# Side-chain swaps in a minibinder against an FtsK gamma domain

The binder covers a patch of helices and loops on an FtsK gamma domain-containing protein from Vibrionaceae. This surface offers arginines, tyrosines, smaller polar side chains and stretches of accessible backbone.

Target sequence: MNHDDLMMKLEQREQRILNQVVVGLSEREVFGTSAIQRLCRIGYNFARRIVELGVSEGLFCSVNDYQFSLTEQGKALSEKIKNQQKQPL

Starting minibinder, 94 residues: SDEIDALYGAPDKDGKRGVVSGITKSGKVYAKIVPSVADMDNVTASDLSFTSADLSNVKNPDSLDPLPPKIDESKNKATFYFVDKDGNKYPVTI

Modelled complex:
């Protein structure tokens, strides 16, 4: 497996976890890395990376140094994913 | 049985050291100071030591997040809080 294949698989896993977070934590007003670790069954350092990715993509915002919340964009993505899971067509 | 359900990582404010902690169903807290944030994922439940903290009366234990610890570098001691979704803080001393 070459470097480009590894990077693509990591990005796909990161996106899958990020989608899981916006759905699973959509009803939380605030959450920290521990909520992500519990929800996704991942280690601390991967959960921190997921937070950083979510902030950089505009899906999460910092509430303080340790807690985050979904942005309106994050909530909209959550609703989009939930509707796809229900087969709205 | 009264086993630890999940492990939580909390780097200190400098991001260099940290604490890994776990809470049992009955509210007992186990913890370990780690020498670097990179080491957090190498810690298992059996590596943790009992603390005197008792979180049996927490209403929303699944919502707890550890805040950054204050670590006494010279003595392998630390203090931190768990915070719940409502902002209640629960102290832990290592």
């Amino acid at each position: 497996m070459n470097h480009d294949d590894l990077m693509m698989k990591l990005e796909q896993r990161e996106q899958r976890i990020l989608n899981q977070v916006v759905v699973g934590l959509s009803e939380r007003e605030v959450f920290g890395t521990s909520a992500i670790q519990r929800l996704c069954r991942i280690g601390y350092n991967f959960a921190r990376r997921i937070v950083e990715l979510g902030v950089s993509e505009g899906l999460f915002c910092s509430v303080n140094d340790y807690q985050f919340s979904l942005t309106e964009q994050g909530k909209a993505l959550s609703e989009k994913i939930k509707n796809q899971q229900k087969q709205p067509l | 049985s009264d086993e630890i359900d999940a492990l939580y990582g909390a780097p200190d404010k400098d991001g260099k050291r940290g604490v890994v902690s776990g809470i049992t169903k009955s509210g007992k807290v186990y913890a370990k100071i780690v020498p670097s944030v990179a080491d957090m994922d190498n810690v298992t439940a059996s590596d943790l030591s009992f603390t005197s903290a008792d979180l049996s009366n927490v209403k929303n234990p699944d919502s707890l997040d550890p805040l950054p610890p204050k670590i006494d570098e010279s003595k392998n001691k630390a203090t931190f809080y768990f915070v719940d979704k409502d902002g209640n803080k629960y102290p832990v001393t290592i």

At the start, binder Leu7, Tyr8 and Gly9 lie along the target helix bearing Ser34, Gln37 and Arg38, and binder Asp62 forms a salt bridge with that arginine. Binder Pro11, Val37, Met40 and Asp41 gather around target Tyr44. Binder Asp65 meets target Gly32 and Ser34, while binder Leu67 and Pro68 rest against target Tyr66.

All structures and effects here come from a computer model of the interface, not from measurement. Each mutant carries swaps in the binder and is compared with the baseline, the best design up to that point. Residues below belong to the binder unless marked as the target's.

## 1. Asp41Phe/Pro61Glu/Pro68Trp

These swaps give a large predicted loss, and the model cannot place the mutant reliably. Asp41, in the first helix, normally sits against target Gly43 and Asn45 and hydrogen-bonds to the backbone of target Tyr44. A phenyl ring cannot make that bond, and tryptophan at 68 may crowd target Tyr66, but the effects cannot be separated.

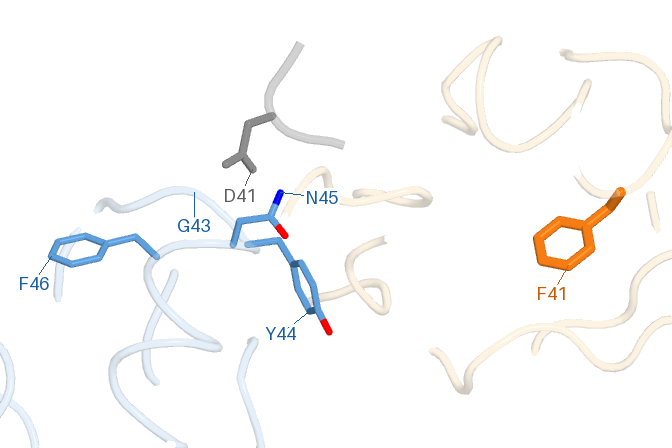
Asp41Phe overlaid on the baseline pose, with the old side chain in gray, the new one in orange and target Gly43 to Phe46 in blue. Dashes in these pictures mark polar contacts in a single prediction; the text counts only contacts that most of the models share.

## 2. Asp41Gln

On its own, Asp41Gln brings a predicted loss. No dependable pose emerges, so the new contacts are unknown. Glutamine can hydrogen-bond but is longer and neutral, which suggests that the backbone around target Tyr44 prefers aspartate's reach, its charge or both.

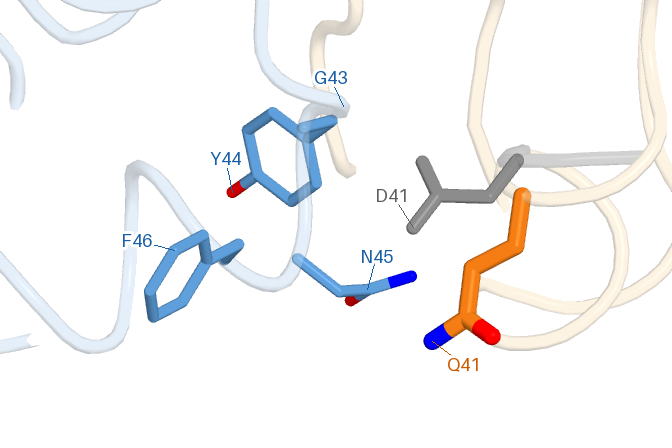
Asp41Gln overlaid on the baseline pose beside target Gly43 to Phe46.

## 3. Lys13Ser/Met40Thr/Asp41Glu/Asp62Arg

The result is a predicted loss, with the binder's placement uncertain. Arginine at 62 replaces the salt-bridge partner of target Arg38 with a like charge, and threonine at 40 offers target Tyr44 less nonpolar surface. Glutamate at 41 keeps the charge but holds it one carbon farther out. Any of these could contribute.

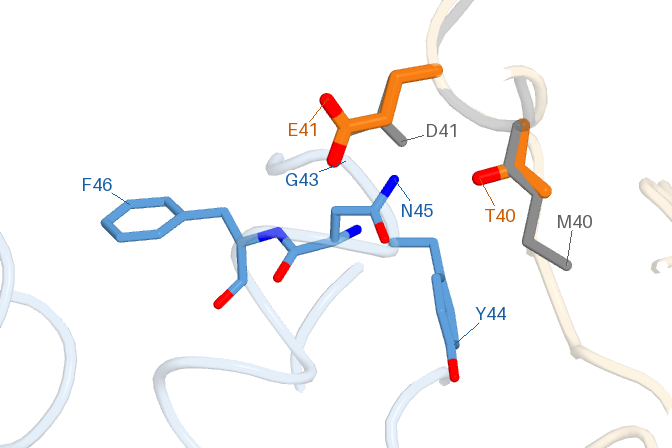
Asp41Glu and Met40Thr on the baseline pose, near target Tyr44 and Asn45.

## 4. Ala53Val/Ser63Asn/Leu64Gln/Pro66Gln

This mutant earns a predicted gain and becomes the baseline. Pro66 only grazes target Ser34, whereas Gln66 lies against target Tyr66, which Leu67 now leaves. Asn63 and Gln64 brush target Ser34, and Val53 has no lasting contact.

Elsewhere, Asp5 gains a salt bridge to target Arg41, and Asp41 a hydrogen bond to the backbone of target Phe46. The altered loop may let the whole binder seat better, though no single swap can take the credit.

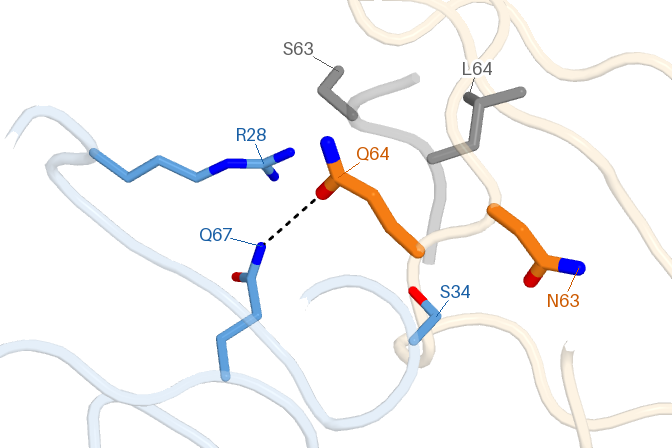
Leu64Gln and Ser63Asn with target Arg28, Ser34 and Gln67.

## 5. Pro11Trp/Asp41Asn

A large predicted loss follows, with no trustworthy pose. In the baseline, Asp41 hydrogen-bonds to the target backbone from Tyr44 to Phe46. Asparagine is similar in size but trades a charged oxygen for a donor group, probably a poorer match for backbone NH groups. Tryptophan may also be too bulky where Pro11, in the first strand, meets target Tyr44.

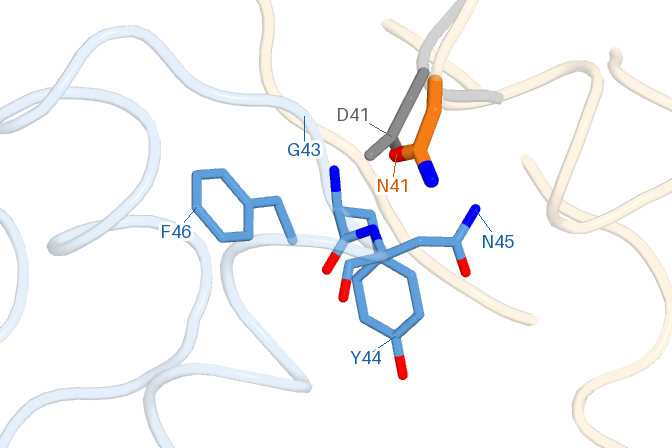
Asp41Asn superimposed on the baseline pose at target Gly43 to Phe46.

## 6. Pro61Asp/Asp65Asn

Together these loop swaps produce a predicted loss. Asp65 hydrogen-bonds to both backbone and side chains of target Thr33 and Ser34, while Asn65 holds target Ser34 only through its own backbone. New bonds from the backbones of Asn60 and Asp61 to target Arg38, and from Gln64 to target Arg28, apparently fail to make up for the missing carboxylate network.

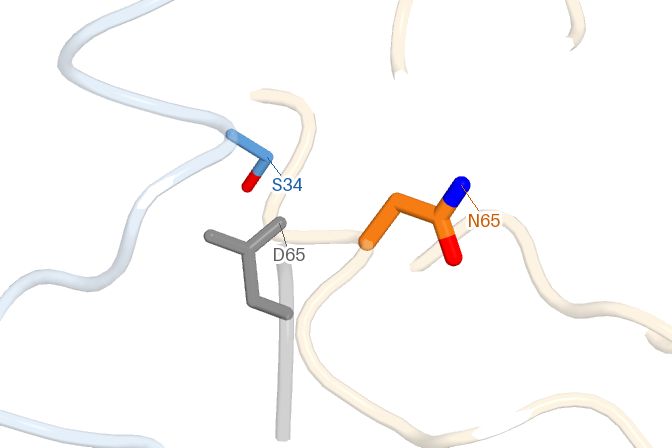
Asp65Asn beside target Ser34, with the baseline binder overlaid on the new pose.

## 7. Ala6Glu/Asp65Thr

The predicted loss is large, and the pose is unresolved. Threonine is neutral and branches close to the backbone, so it probably cannot reproduce the bonds from Asp65 to target Thr33 and Ser34. Glutamate might complement target Arg38 in charge, but it needs more room than Ala6, which sits against that arginine.

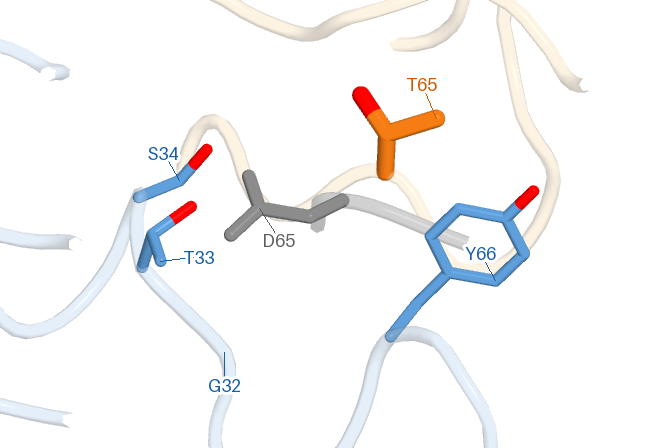
Asp65Thr with target Gly32, Thr33, Ser34 and Tyr66.

## 8. Ala38Leu/Asp62Glu/Gln64Arg

This combination suffers a large predicted loss. Asp62 forms salt bridges with target Arg28 and Arg38, and Glu62 keeps only the latter. Arg64 brings positive charge near target Arg28, which may be unfavorable, while Leu38, like the alanine it replaces, only skims target Asn45. Asp5 also loses its salt bridge to target Arg41 and Asp65 its packing against target Gly32, so the cost may be spread across the interface.

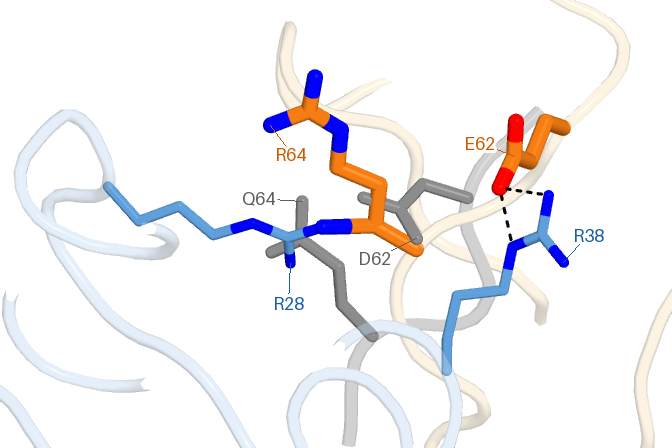
Asp62Glu and Gln64Arg near target Arg28 and Arg38, with the baseline binder overlaid on the new pose.

## 9. Tyr8Ala/Met40Ile/Asn76Asp

A predicted gain makes this mutant the baseline. Ala8 gives up tyrosine's hydrogen bond to target Arg38 but fits against target Gln37 as well as Ser34 and Arg38, and the Ala6 backbone now bonds to that arginine. A smaller side chain may let the strand approach the target helix more closely, although this swap is not tested alone.

Ile40 keeps methionine's contact with target Tyr44, and Asp76 has no stable partner on the target. Asp41 shifts its packing from target Asn45 to Tyr44, while Val37 loosens its hold on both.

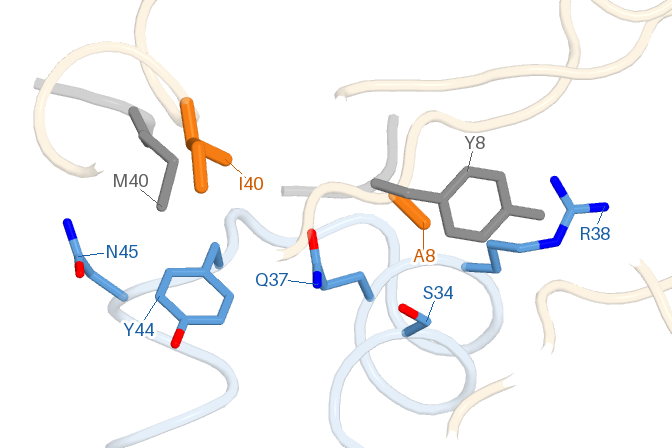
Tyr8Ala and Met40Ile with target Ser34, Gln37, Arg38 and Tyr44.

## 10. Val37Arg/Pro61Met

The prediction is essentially unchanged, so the baseline stays. Arginine, like valine, makes only glancing contact with target Tyr44, and Met61 does not engage the target. Small changes elsewhere may cancel: the Gln64 backbone gains a bond to target Arg38, for example, while Asp62 loses its salt bridge to target Arg28.

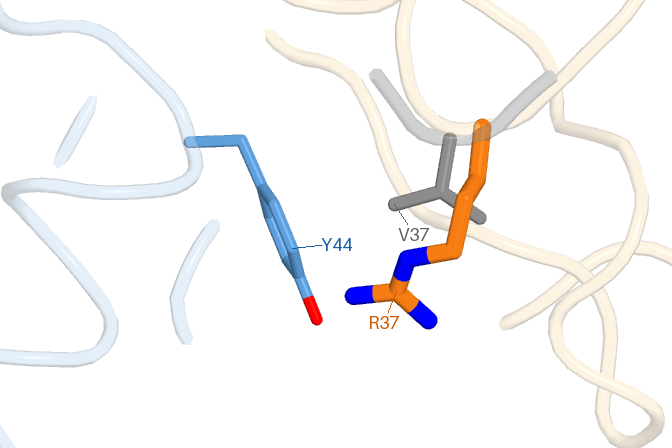
Val37Arg beside target Tyr44.

## 11. Asp41His/Asp65Val

Swapping both aspartates leads to a large predicted loss and leaves no credible pose. Valine's side chain cannot replace the hydrogen bonds from Asp65 to target Ser34. Histidine, bulkier and mostly neutral, probably suits the backbone of target Tyr44 and Asn45 less well than Asp41.

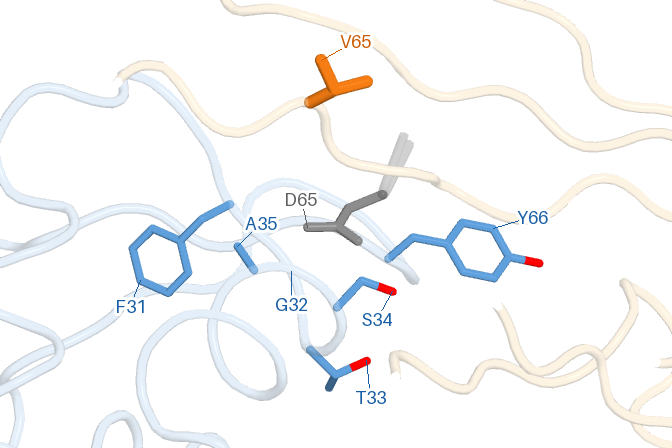
Asp65Val on the baseline pose, with target Phe31 to Ala35 and Tyr66.

## 12. Ala8Pro

This single swap causes a large predicted loss, and the model no longer settles on a placement. Ala8 nestles against target Ser34, Gln37 and Arg38. Proline lacks a backbone NH and restricts backbone angles, so it likely distorts the first strand, where neighboring Gly9 bonds to target Gln37.

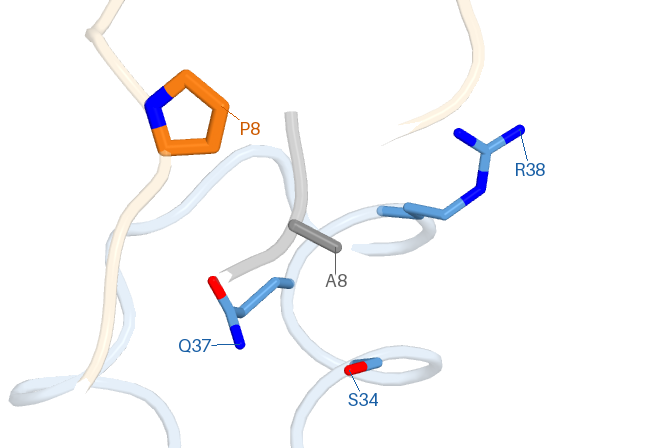
Ala8Pro overlaid on the baseline pose at target Ser34, Gln37 and Arg38.

## 13. Phe50Lys/Asp62Glu

The pair yields a predicted gain and is carried forward. The contacts do not explain it: Glu62 packs and pairs with target Arg28 just as Asp62 does, and neither residue at 50 steadily touches the target. Asp62Glu also appears in the loss of mutant 8, a reminder that a group's outcome is no verdict on each member.

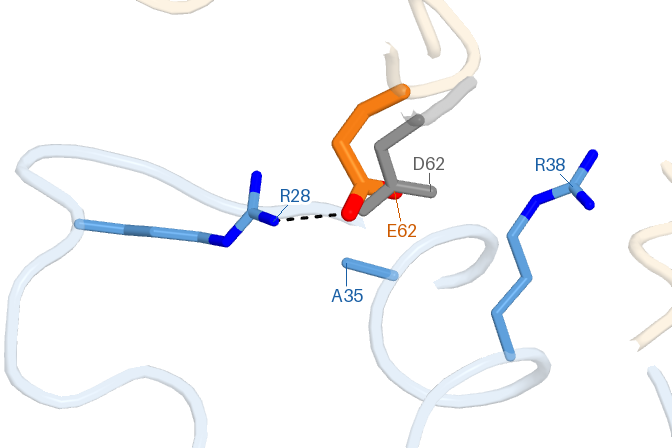
Asp62Glu with target Arg28, Ala35 and Arg38.

## 14. Asp5Leu/Ala6His/Asp65Met/Pro68Ser

Here the model predicts a loss, along with a shifted pose. Leu5 cannot keep the salt bridge to target Arg41, Met65 gives up the hydrogen bonds to target Thr33 and Ser34, and Ser68 leaves target Tyr66. His6 finds the backbone of target Gln37 and Ile42, and binder residues 11 to 13 pick up target Tyr66, but these contacts seem insufficient to compensate.

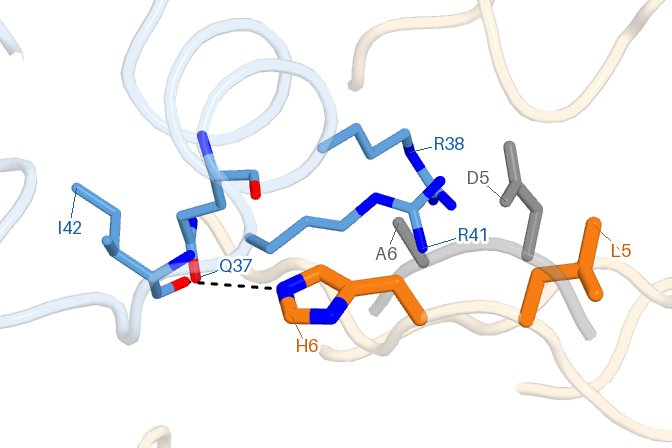
Ala6His and Asp5Leu with target Gln37, Arg38, Arg41 and Ile42.

## 15. Gly22Tyr/Asp41Ile

These swaps incur a large predicted loss, with no reliable geometry to inspect. Isoleucine's side chain cannot take over the hydrogen bonds from Asp41 to target Tyr44 and Asn45. Gly22, in the second strand, lies just within reach of target Arg38, where a tyrosine ring may not fit.

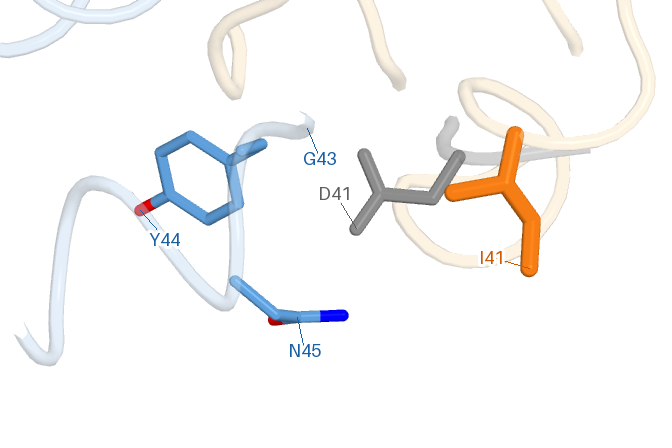
Asp41Ile superimposed on the baseline pose at target Gly43, Tyr44 and Asn45.

## 16. Pro61Leu

Pro61Leu alone delivers a predicted gain and joins the baseline. Neither residue holds a contact with the target, but farther along the loop Asn63 now packs against target Leu39 and bonds to its backbone, and Asp65 reaches target Phe31. The effect is probably indirect, through loop shape. Removing proline may not be enough, since glutamate, aspartate and methionine here bring no gain, albeit alongside other swaps and on earlier baselines.

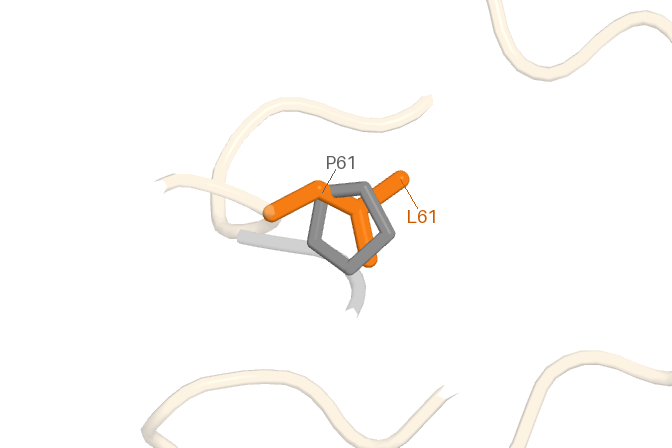
Pro61Leu, with no target residue near enough to draw.

## 17. Ala6Asp/Asp41His/Asp65Thr/Leu67Thr

The outcome is a large predicted loss, and the binding pose is indeterminate. The mutant removes the carboxylates at 41 and 65, both of which bond to target backbone, and this is a plausible cause. It also alters Ala6, which rests on target Arg38 and Arg41, and Leu67, which rests on target Gln67.

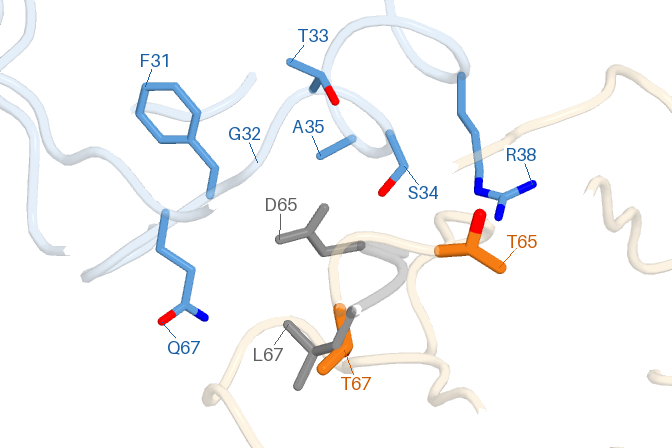
Asp65Thr and Leu67Thr on the baseline pose, with target Phe31 to Ala35, Arg38 and Gln67.

## The best design and what the target favors

Mutant 16 is the best design, with a confidently modelled interface and a large predicted gain over the start. It carries Tyr8Ala/Met40Ile/Phe50Lys/Ala53Val/Pro61Leu/Asp62Glu/Ser63Asn/Leu64Gln/Pro66Gln/Asn76Asp.

Final sequence: SDEIDALAGAPDKDGKRGVVSGITKSGKVYAKIVPSVADIDNVTASDLSKTSVDLSNVKNLENQDQLPPKIDESKDKATFYFVDKDGNKYPVTI

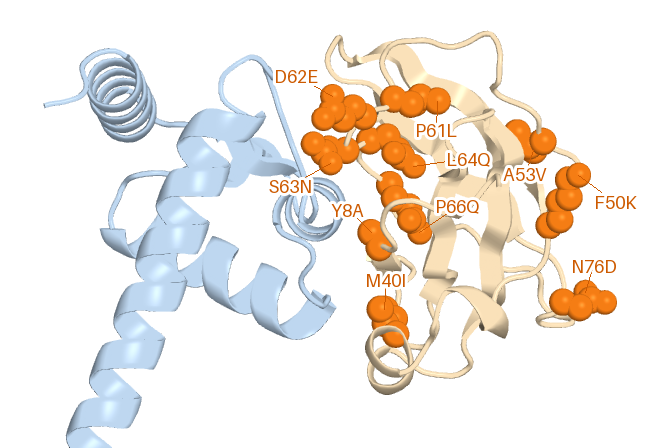
The final complex, with the target in pale blue, the binder in pale orange and side chains that differ from the start as orange spheres.

Above all, the predictions favor short, negatively charged side chains facing target backbone: Asp41 at target Tyr44 and Asn45, and Asp65 at target Gly32 to Ala35. Every mutant replacing either is a predicted loss, although only Asp41Gln is tested alone.

Along the target helix, the favored design has small residues at 6, 8 and 9 against target Gln37 and Arg38, with Asp5 pairing with target Arg41. Nonpolar Pro11, Val37 and Ile40 surround target Tyr44, while Lys13 and Pro68 cover target Tyr66. The loop around Asp65 does best with leucine at 61, an acid at 62 near target Arg28, and amide residues at 63, 64 and 66 that hydrogen-bond through backbone or side chain.

The predictions argue against proline at 8 and against longer, neutral or hydrophobic replacements at 41 and 65. More tentatively, they disfavor positive charge at 62 or 64, beside the target's arginines.